Side chains at an antibody interface with a Hint domain-containing protein

The target is a Hedgehog/Intein (Hint) domain-containing protein, or possibly one domain of it. The binding site combines a polar, acidic loop with strands that carry hydrophobic side chains and an arginine.

Target sequence: MPIPDIFQDHHNGLTGPICGGFDVTPDDGSDLAAMTRGVMVSSAGDVAVVLKNGDAIILPGLAPGVIYPVRVARVLATGTTAAGIKGLI

Starting antibody Fv: VH: EVQLVQSGAEVKKPGASVKVSCKASGYTRSYLTDHWVRQAPGQGLEWIGGIIRALGLAYYRRKFQGRVTMTADTSTSTVYMELSSLRSEDTAVYYCARDWENDESFYGVIYYWGQGTLVTVSS VL: DVQVTQSPSSLSASVGDRVTITCRSSQSVSSSNGFNTLSWYLHKPGKAPQLLIYDASTRASGVPDRFSGSGSGTDFTLTISSLQPEDFATYYCLQDRHYPHTFGQGTKVEIK

The two are predicted to dock like this:
Amino acid sequence: MPIPDIFQDHHNGLTGPICGGFDVTPDDGSDLAAMTRGVMVSSAGDVAVVLKNGDAIILPGLAPGVIYPVRVARVLATGTTAAGIKGLI
Amino acid sequence: EVQLVQSGAEVKKPGASVKVSCKASGYTRSYLTDHWVRQAPGQGLEWIGGIIRALGLAYYRRKFQGRVTMTADTSTSTVYMELSSLRSEDTAVYYCARDWENDESFYGVIYYWGQGTLVTVSS
Amino acid sequence: DVQVTQSPSSLSASVGDRVTITCRSSQSVSSSNGFNTLSWYLHKPGKAPQLLIYDASTRASGVPDRFSGSGSGTDFTLTISSLQPEDFATYYCLQDRHYPHTFGQGTKVEIK
């Protein structure tokens, strides 16, 4: 039996709770499987990203245990020093 | 619509350096990679490395590590490759190339190529 | 480094012939979102390489229907269904899933 969702009739906006996630392999040539609402890392470091609007930047010094609320289209291998990257949706 | 135009042929002595320029016309997203590829006489194509213009960061094939530097000048729409400590086996045609990515694609591919620059290293 | 091996290294053919070139990668070139990041290029002396096929099987814009690509993972094929005079060239496959990116050694297609 599925667990009932007593909030299933609520609007799930971009700032709502994270409902899904996937492992990220940094890749200069490919977008992520899904646009994120957040990212996390298992090992501290920089994460080079392409954001939803196409801007490429290095997110500096991400720490484990933190959810970073960013809309990421691609995680670049060049410029990424963090490990265990998760895309959250 | 993108065109890549490279600097002219160079003749160098062993131990010298060469800097090849690649000027782009037309727009591509700055997070896409600009590549350098060479072909020595009688040999196939060899990937040297690539630069992401938006980050100013490059990845180099290990055999060139320490001898190659790739840079970009966004104000002139030009990327550069400098190869130092030249040897006779560095004689080749050097190509710049740039990724293309369509609006529906989640995948970039090398599509735009410069005309090539012959670098001759001879004593 | 990922090794990419083409077969054959050269071939002789006549206009109208069906030509098949294979490319084998020592590691899978599947990306995390399901693409096979292998492409095929045509290269003539004195000219820049020209993209023919990307994502294993997708023709680049303006590439004639006689060029087709197939394969996934590690084994890939370029087919020219009816060779034309302008198709005599050297063909390269390229994997760009892994750093460093690696070309096959090339296949020279010559007039018989």

Binder residues are marked VH or VL, and all others belong to the target. Numbering is sequential along each chain and follows no antibody scheme. Every structure here, like every gain, loss or neutral effect, is a computational estimate rather than a measurement. Each step is compared with the reference, the best design so far.

Problem: VH Tyr31 to Trp comes with VH Ala58 to Gln. The CDR-H1 tyrosine rests against Val50 and Arg74, while the CDR-H2 alanine grazes Thr78. Does this variant retain less predicted affinity than the reference?

Solution: Yes, it retains less. It has no reliable modelled placement, and neither substitution can be blamed alone.

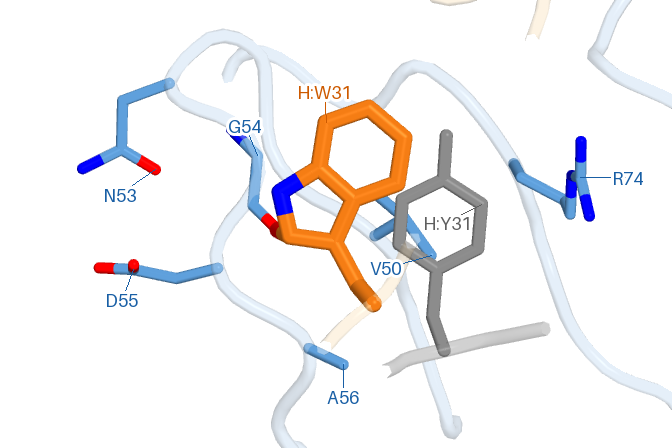
VH Tyr31 to Trp near Val50, Ala56 and Arg74, with the old side chain gray, the new one orange and target residues blue. Here and below, any dashes link polar atoms that lie close in one sampled model; the discussion ignores those that don't recur across predictions.

Problem: VL Ser31 to Asn enlarges a CDR-L1 residue that brushes Asp27. What is the verdict: tighter, looser or the same binding?

Solution: Looser, by prediction, so the serine stays. The complex is too uncertain to show why.

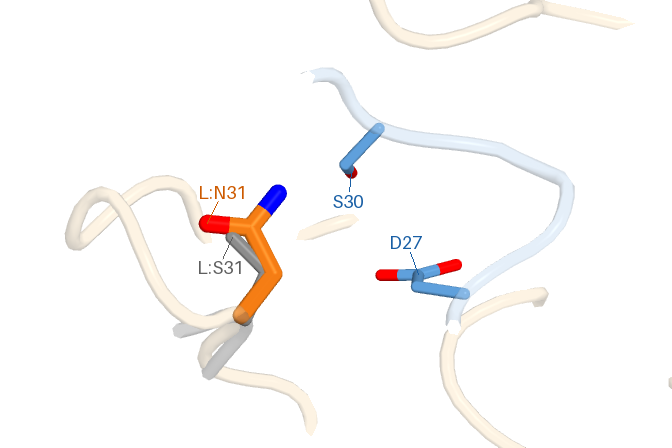
VL Ser31 to Asn, overlaid on the reference pose near Asp27 and Ser30.

Problem: VH Leu57 to Thr puts a smaller, more polar residue where CDR-H2 lightly meets Ile58, Thr78 and Gly79. Is predicted binding up, down or flat?

Solution: Down. Losing hydrophobic surface near Ile58 may matter, though no dependable structure confirms it.

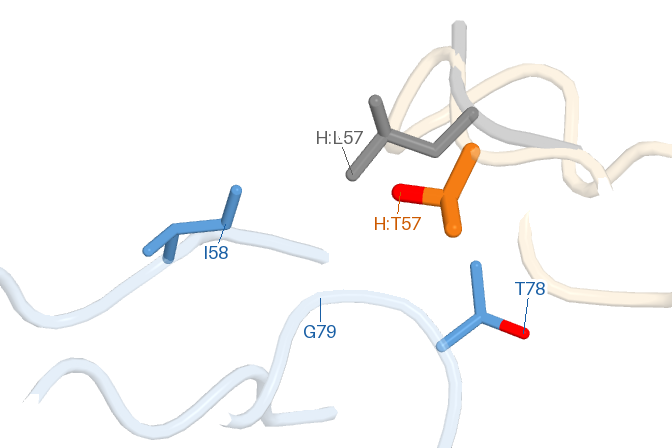
VH Leu57 to Thr, overlaid on the reference pose near Ile58, Thr78 and Gly79.

Problem: VH Ile52 to Trp accompanies VH Leu55 to Met in CDR-H2. The isoleucine nestles against Asp28, Leu76 and Thr78, and the leucine against Ala56 and Ile57. For binding, is this an upgrade or a downgrade?

Solution: A predicted downgrade. The new contacts are unresolved. Tryptophan may be too bulky, or flexible methionine may fit less snugly.

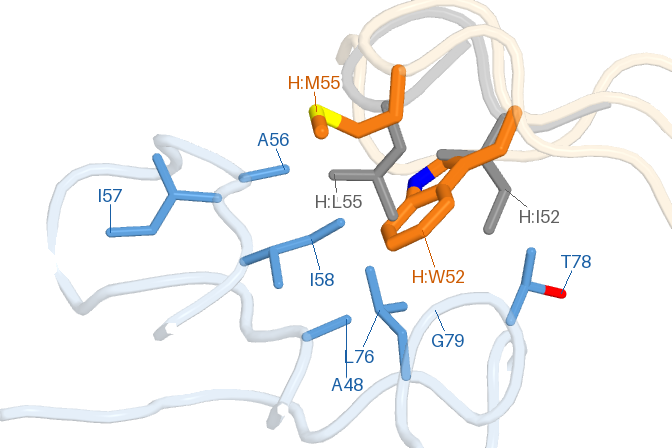
VH Ile52 to Trp and VH Leu55 to Met, overlaid on the reference pose near Ala56, Ile57, Leu76 and Thr78.

Problem: VH Tyr31 to Asp removes the ring lying against Val50 and Arg74, while VH Ile52 to Leu reshapes the side chain against Asp28, Leu76 and Thr78. Does the variant retain less computed affinity?

Solution: Yes, it retains less. Poorer packing at either position could be responsible, but the model offers no trustworthy arrangement to inspect.

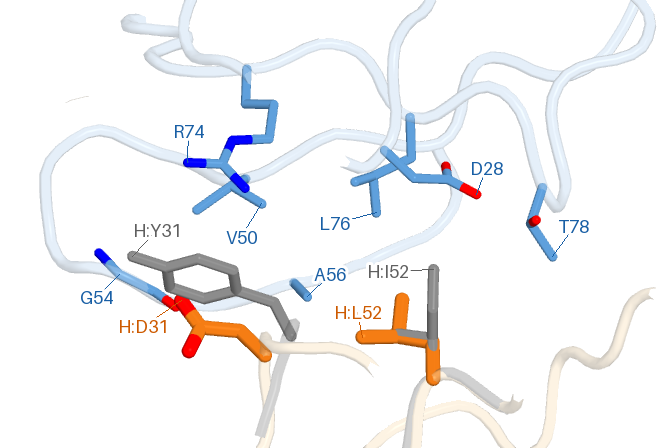
VH Tyr31 to Asp and VH Ile52 to Leu, overlaid on the reference pose near Asp28, Val50, Arg74 and Leu76.

Problem: VH Leu55 to Lys is paired with VH Phe106 to Tyr. The leucine covers Ala56 and Ile57, while the CDR-H3 phenylalanine leans on Asp31 and shares a backbone hydrogen bond with it. Tighter, looser or the same?

Solution: Looser, as modelled, with no clear placement. A charge beside a hydrophobic patch is a plausible cost, although the pairing leaves the cause open.

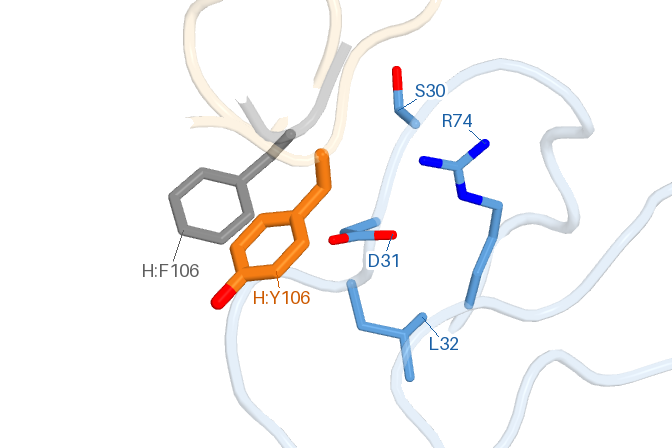
VH Phe106 to Tyr, overlaid on the reference pose near Ser30, Asp31, Leu32 and Arg74.

Problem: VH Phe106 to Lys replaces the ring against Asp31 with a flexible, positive side chain. Does expected binding go up, go down or stay flat?

Solution: Down, and the starting design remains the reference. A nearby opposite charge guarantees nothing, and the uncertain geometry supplies no explanation.

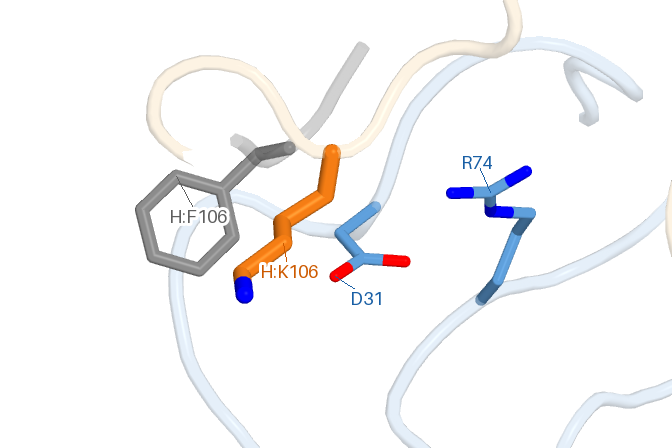
VH Phe106 to Lys, overlaid on the reference pose near Asp31 and Arg74.

Problem: VH Tyr107 to Arg joins VH Gly108 to Ser in CDR-H3. The tyrosine skims Gly29 and Ser30, and the glycine hydrogen bonds to Gly29, backbone to backbone. Upgrade or downgrade?

Solution: A predicted upgrade, and both substitutions enter the reference. VH Arg107 hydrogen bonds to Ser30 and the Gly29 backbone. VH Ser108 keeps the backbone bond, settles against Gly29 and hydrogen bonds to Arg74. Nearby, the VH Phe106 backbone switches partners from Asp31 to Arg74, and VH Tyr31 loses its packing with Arg74. The richer polar network probably explains the gain, with credit going to the pair.

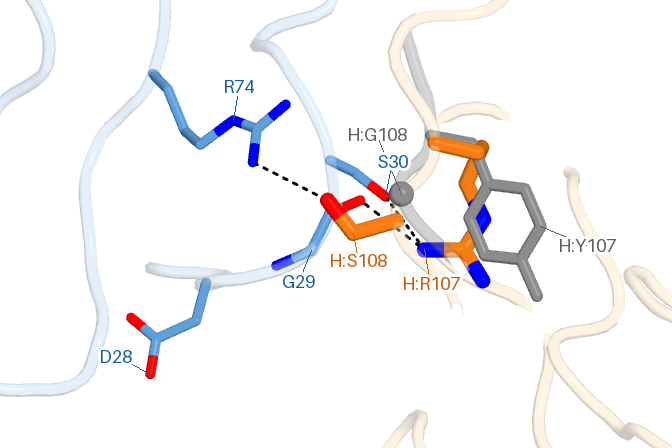
VH Tyr107 to Arg and VH Gly108 to Ser beside Asp28, Gly29, Ser30 and Arg74.

Problem: VH Tyr31 to Lys comes with VL Arg97 to Trp. The tyrosine rests on Val50, and the CDR-L3 arginine just reaches Thr25 and Asp27. Does this variant retain less predicted affinity than the reference?

Solution: Yes, far less, and it cannot be placed with confidence. Every variant replacing VH Tyr31 fares worse, suggesting that its ring fits well, but each also carries another substitution.

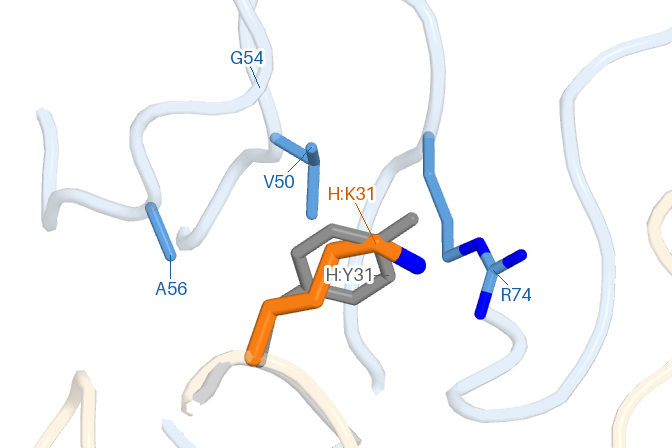
VH Tyr31 to Lys, overlaid on the reference pose near Val50, Gly54, Ala56 and Arg74.

Problem: VL Arg97 to Pro swaps the charged side chain grazing Thr25 and Asp27 for a rigid ring. Is the verdict tighter, looser or the same?

Solution: About the same by prediction, so the reference stands. Proline makes no lasting contact, but VL Ser32 now touches Asp27 and bonds to it through its backbone, and VH Phe106 regains its backbone bond with Asp31. Either the arginine contributes little or these contacts compensate.

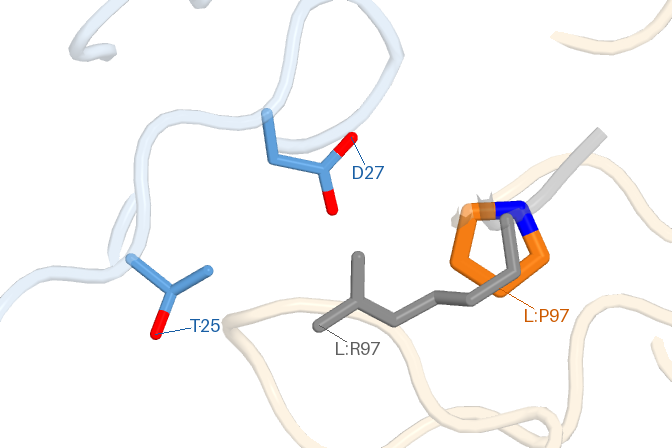
VL Arg97 to Pro beside Thr25 and Asp27.

Problem: VH Ile52 to His puts a polar ring in place of the branched side chain against Asp28, Leu76 and Thr78. Is modelled binding up, down or flat?

Solution: Down. Histidine still meets Asp28 and Thr78 and adds a hydrogen bond to Asp28, but it loses Leu76. The new bond apparently cannot repay that hydrophobic contact.

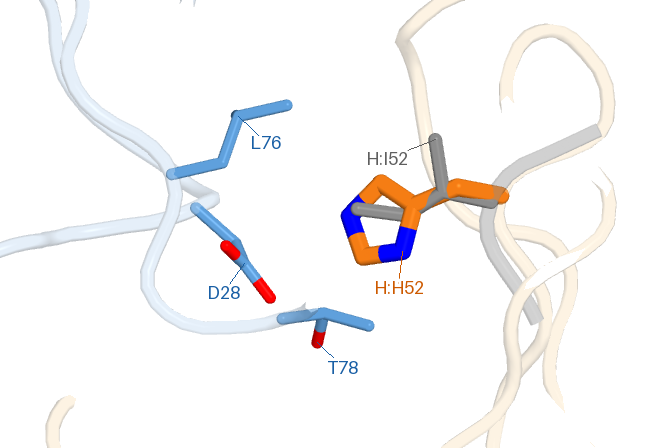
VH Ile52 to His beside Asp28, Leu76 and Thr78.

Problem: VL Ser31 to Asn is made on the current reference, where the serine brushes Asp27 and Ser30. For binding, is it an upgrade or a downgrade?

Solution: A computed upgrade, and it is carried forward. Asparagine hydrogen bonds to Ser30, probably helped by its longer reach. The same substitution fares worse on the starting design, so its value seems to depend on the altered CDR-H3, which also engages Ser30.

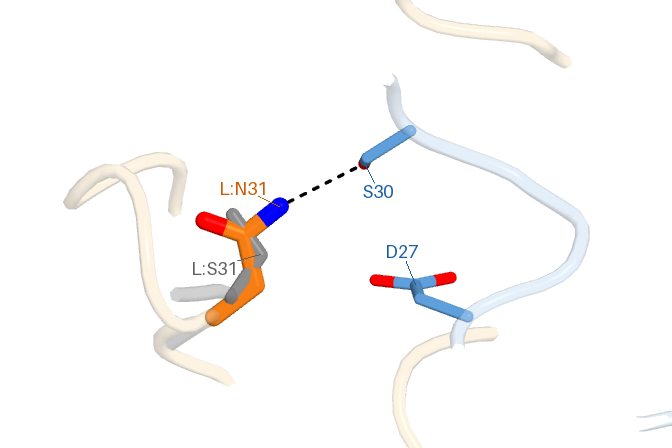
VL Ser31 to Asn beside Asp27 and Ser30.

Problem: VH Leu55 to Val shortens the hydrophobic side chain covering Ala56 and Ile57. Does the variant retain less expected affinity?

Solution: Yes, far less. Valine finds no consistent contact, and the binder shifts on the target. Hydrophobic character alone seems insufficient, and leucine's reach may help anchor the whole arrangement.

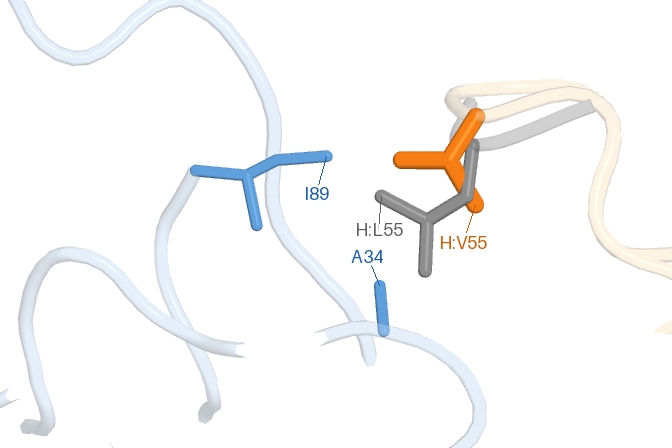
VH Leu55 to Val, with the old binder overlaid on the new pose and Ala34 and Ile89 drawn.

Problem: VL Tyr99 to Lys replaces a CDR-L3 residue that lies against Asp28 and hydrogen bonds to it. Tighter, looser or the same?

Solution: About the same in the model, so tyrosine stays. Lysine forms a salt bridge with Asp28 and a hydrogen bond to Thr78, apparently a fair exchange for the ring's contacts.

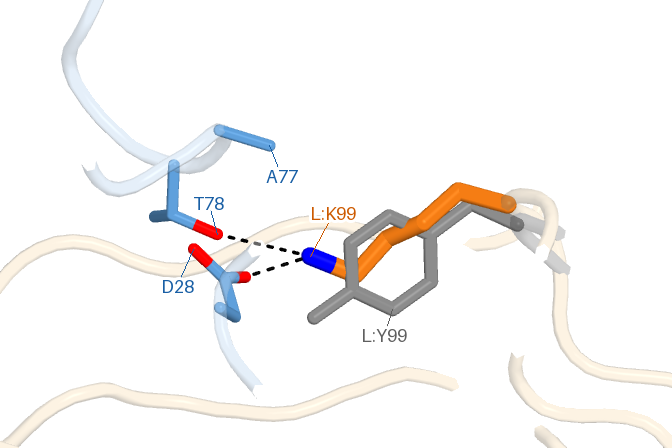
VL Tyr99 to Lys beside Asp28, Ala77 and Thr78.

Problem: VH Phe106 to Lys is made on the current reference, where the phenylalanine leans on Asp31 and its backbone bonds to Arg74. Is predicted binding up, down or flat?

Solution: Up, and this becomes the reference. Lysine preserves those contacts, while VH Glu101 no longer sits close to the like-charged Asp31. Better charge balance is a likely reason. Since this substitution sets the starting design back, the benefit probably relies on the substitutions adopted since.

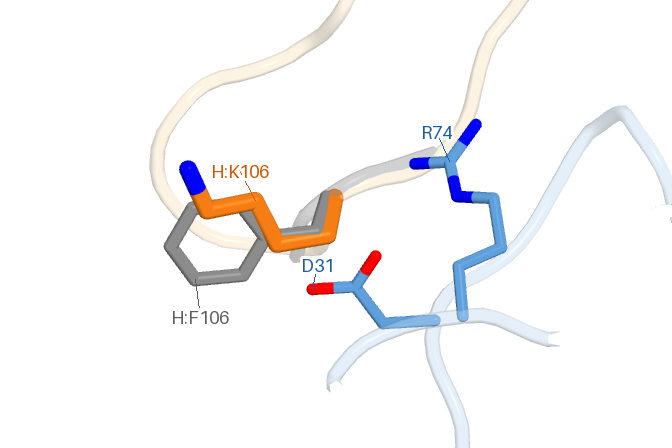
VH Phe106 to Lys beside Asp31 and Arg74.

Problem: VH Lys106 to His accompanies VL Ser32 to Gln. The lysine lies against Asp31 with its backbone bonded to Arg74, and the CDR-L1 serine grazes Thr25. Upgrade or downgrade?

Solution: Neither; a predicted sideways move that leaves the reference unchanged. Histidine adds side-chain and backbone hydrogen bonds with Asp31, and glutamine bonds to the backbones of Asp23 and Thr25. Ser30 gains a bond from VL Asn33 and packing from VH Arg107, but loses its bonds to VH Arg107 and VL Asn31. VH Glu101 is also near Asp31 again. The gains and losses appear to cancel.

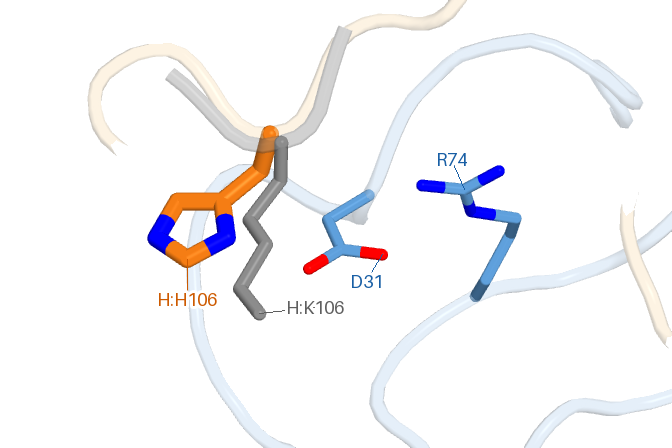
VH Lys106 to His beside Asp31 and Arg74.

The best design in the series carries VH Phe106 to Lys, VH Tyr107 to Arg, VH Gly108 to Ser and VL Ser31 to Asn. It ranks far above the start in the predictions, and its interface is modelled with confidence.

Final design: VH: EVQLVQSGAEVKKPGASVKVSCKASGYTRSYLTDHWVRQAPGQGLEWIGGIIRALGLAYYRRKFQGRVTMTADTSTSTVYMELSSLRSEDTAVYYCARDWENDESKRSVIYYWGQGTLVTVSS VL: DVQVTQSPSSLSASVGDRVTITCRSSQSVSNSNGFNTLSWYLHKPGKAPQLLIYDASTRASGVPDRFSGSGSGTDFTLTISSLQPEDFATYYCLQDRHYPHTFGQGTKVEIK

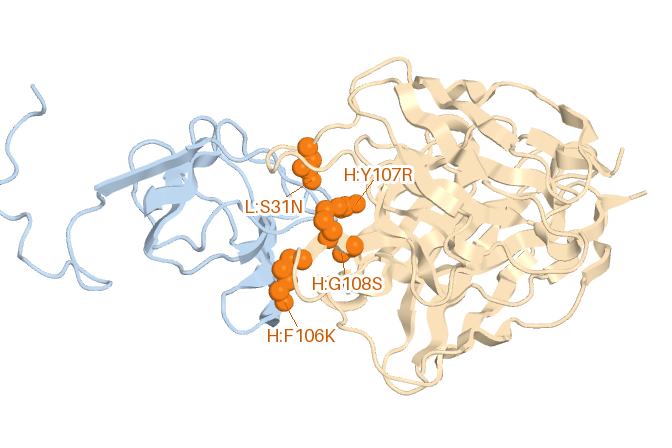
The whole final complex, with the target pale blue, the binder pale orange and side chains that differ from the start as orange spheres.

Against the target's hydrophobic surface, the predictions favor well-fitted side chains: VH Leu55 reaching Ala56 and Ile57, VH Ile52 against Leu76 and, less certainly, VH Tyr31 on Val50. They also prefer VH Leu57 to threonine, despite its light contact.

Along the acidic loop, they favor hydrogen bonding and positive charge. VH Arg107, VH Ser108 and VL Asn31 engage Gly29 and Ser30, while VH Lys106 lies against Asp31 and VL Asn33 bonds to that aspartate's backbone. Asp28 accepts tyrosine or lysine at VL position 99. Arg74 is held by a salt bridge from VH Glu101 and by hydrogen bonds with VH Ser108 and the VH Lys106 backbone.

The predictions argue against shortening VH Leu55, trading the packing of VH Ile52 for a polar bond, or assuming that new hydrogen bonds always help. Context matters too: VL Asn31 and VH Lys106 are favored only in designs that already carry VH Arg107 and VH Ser108.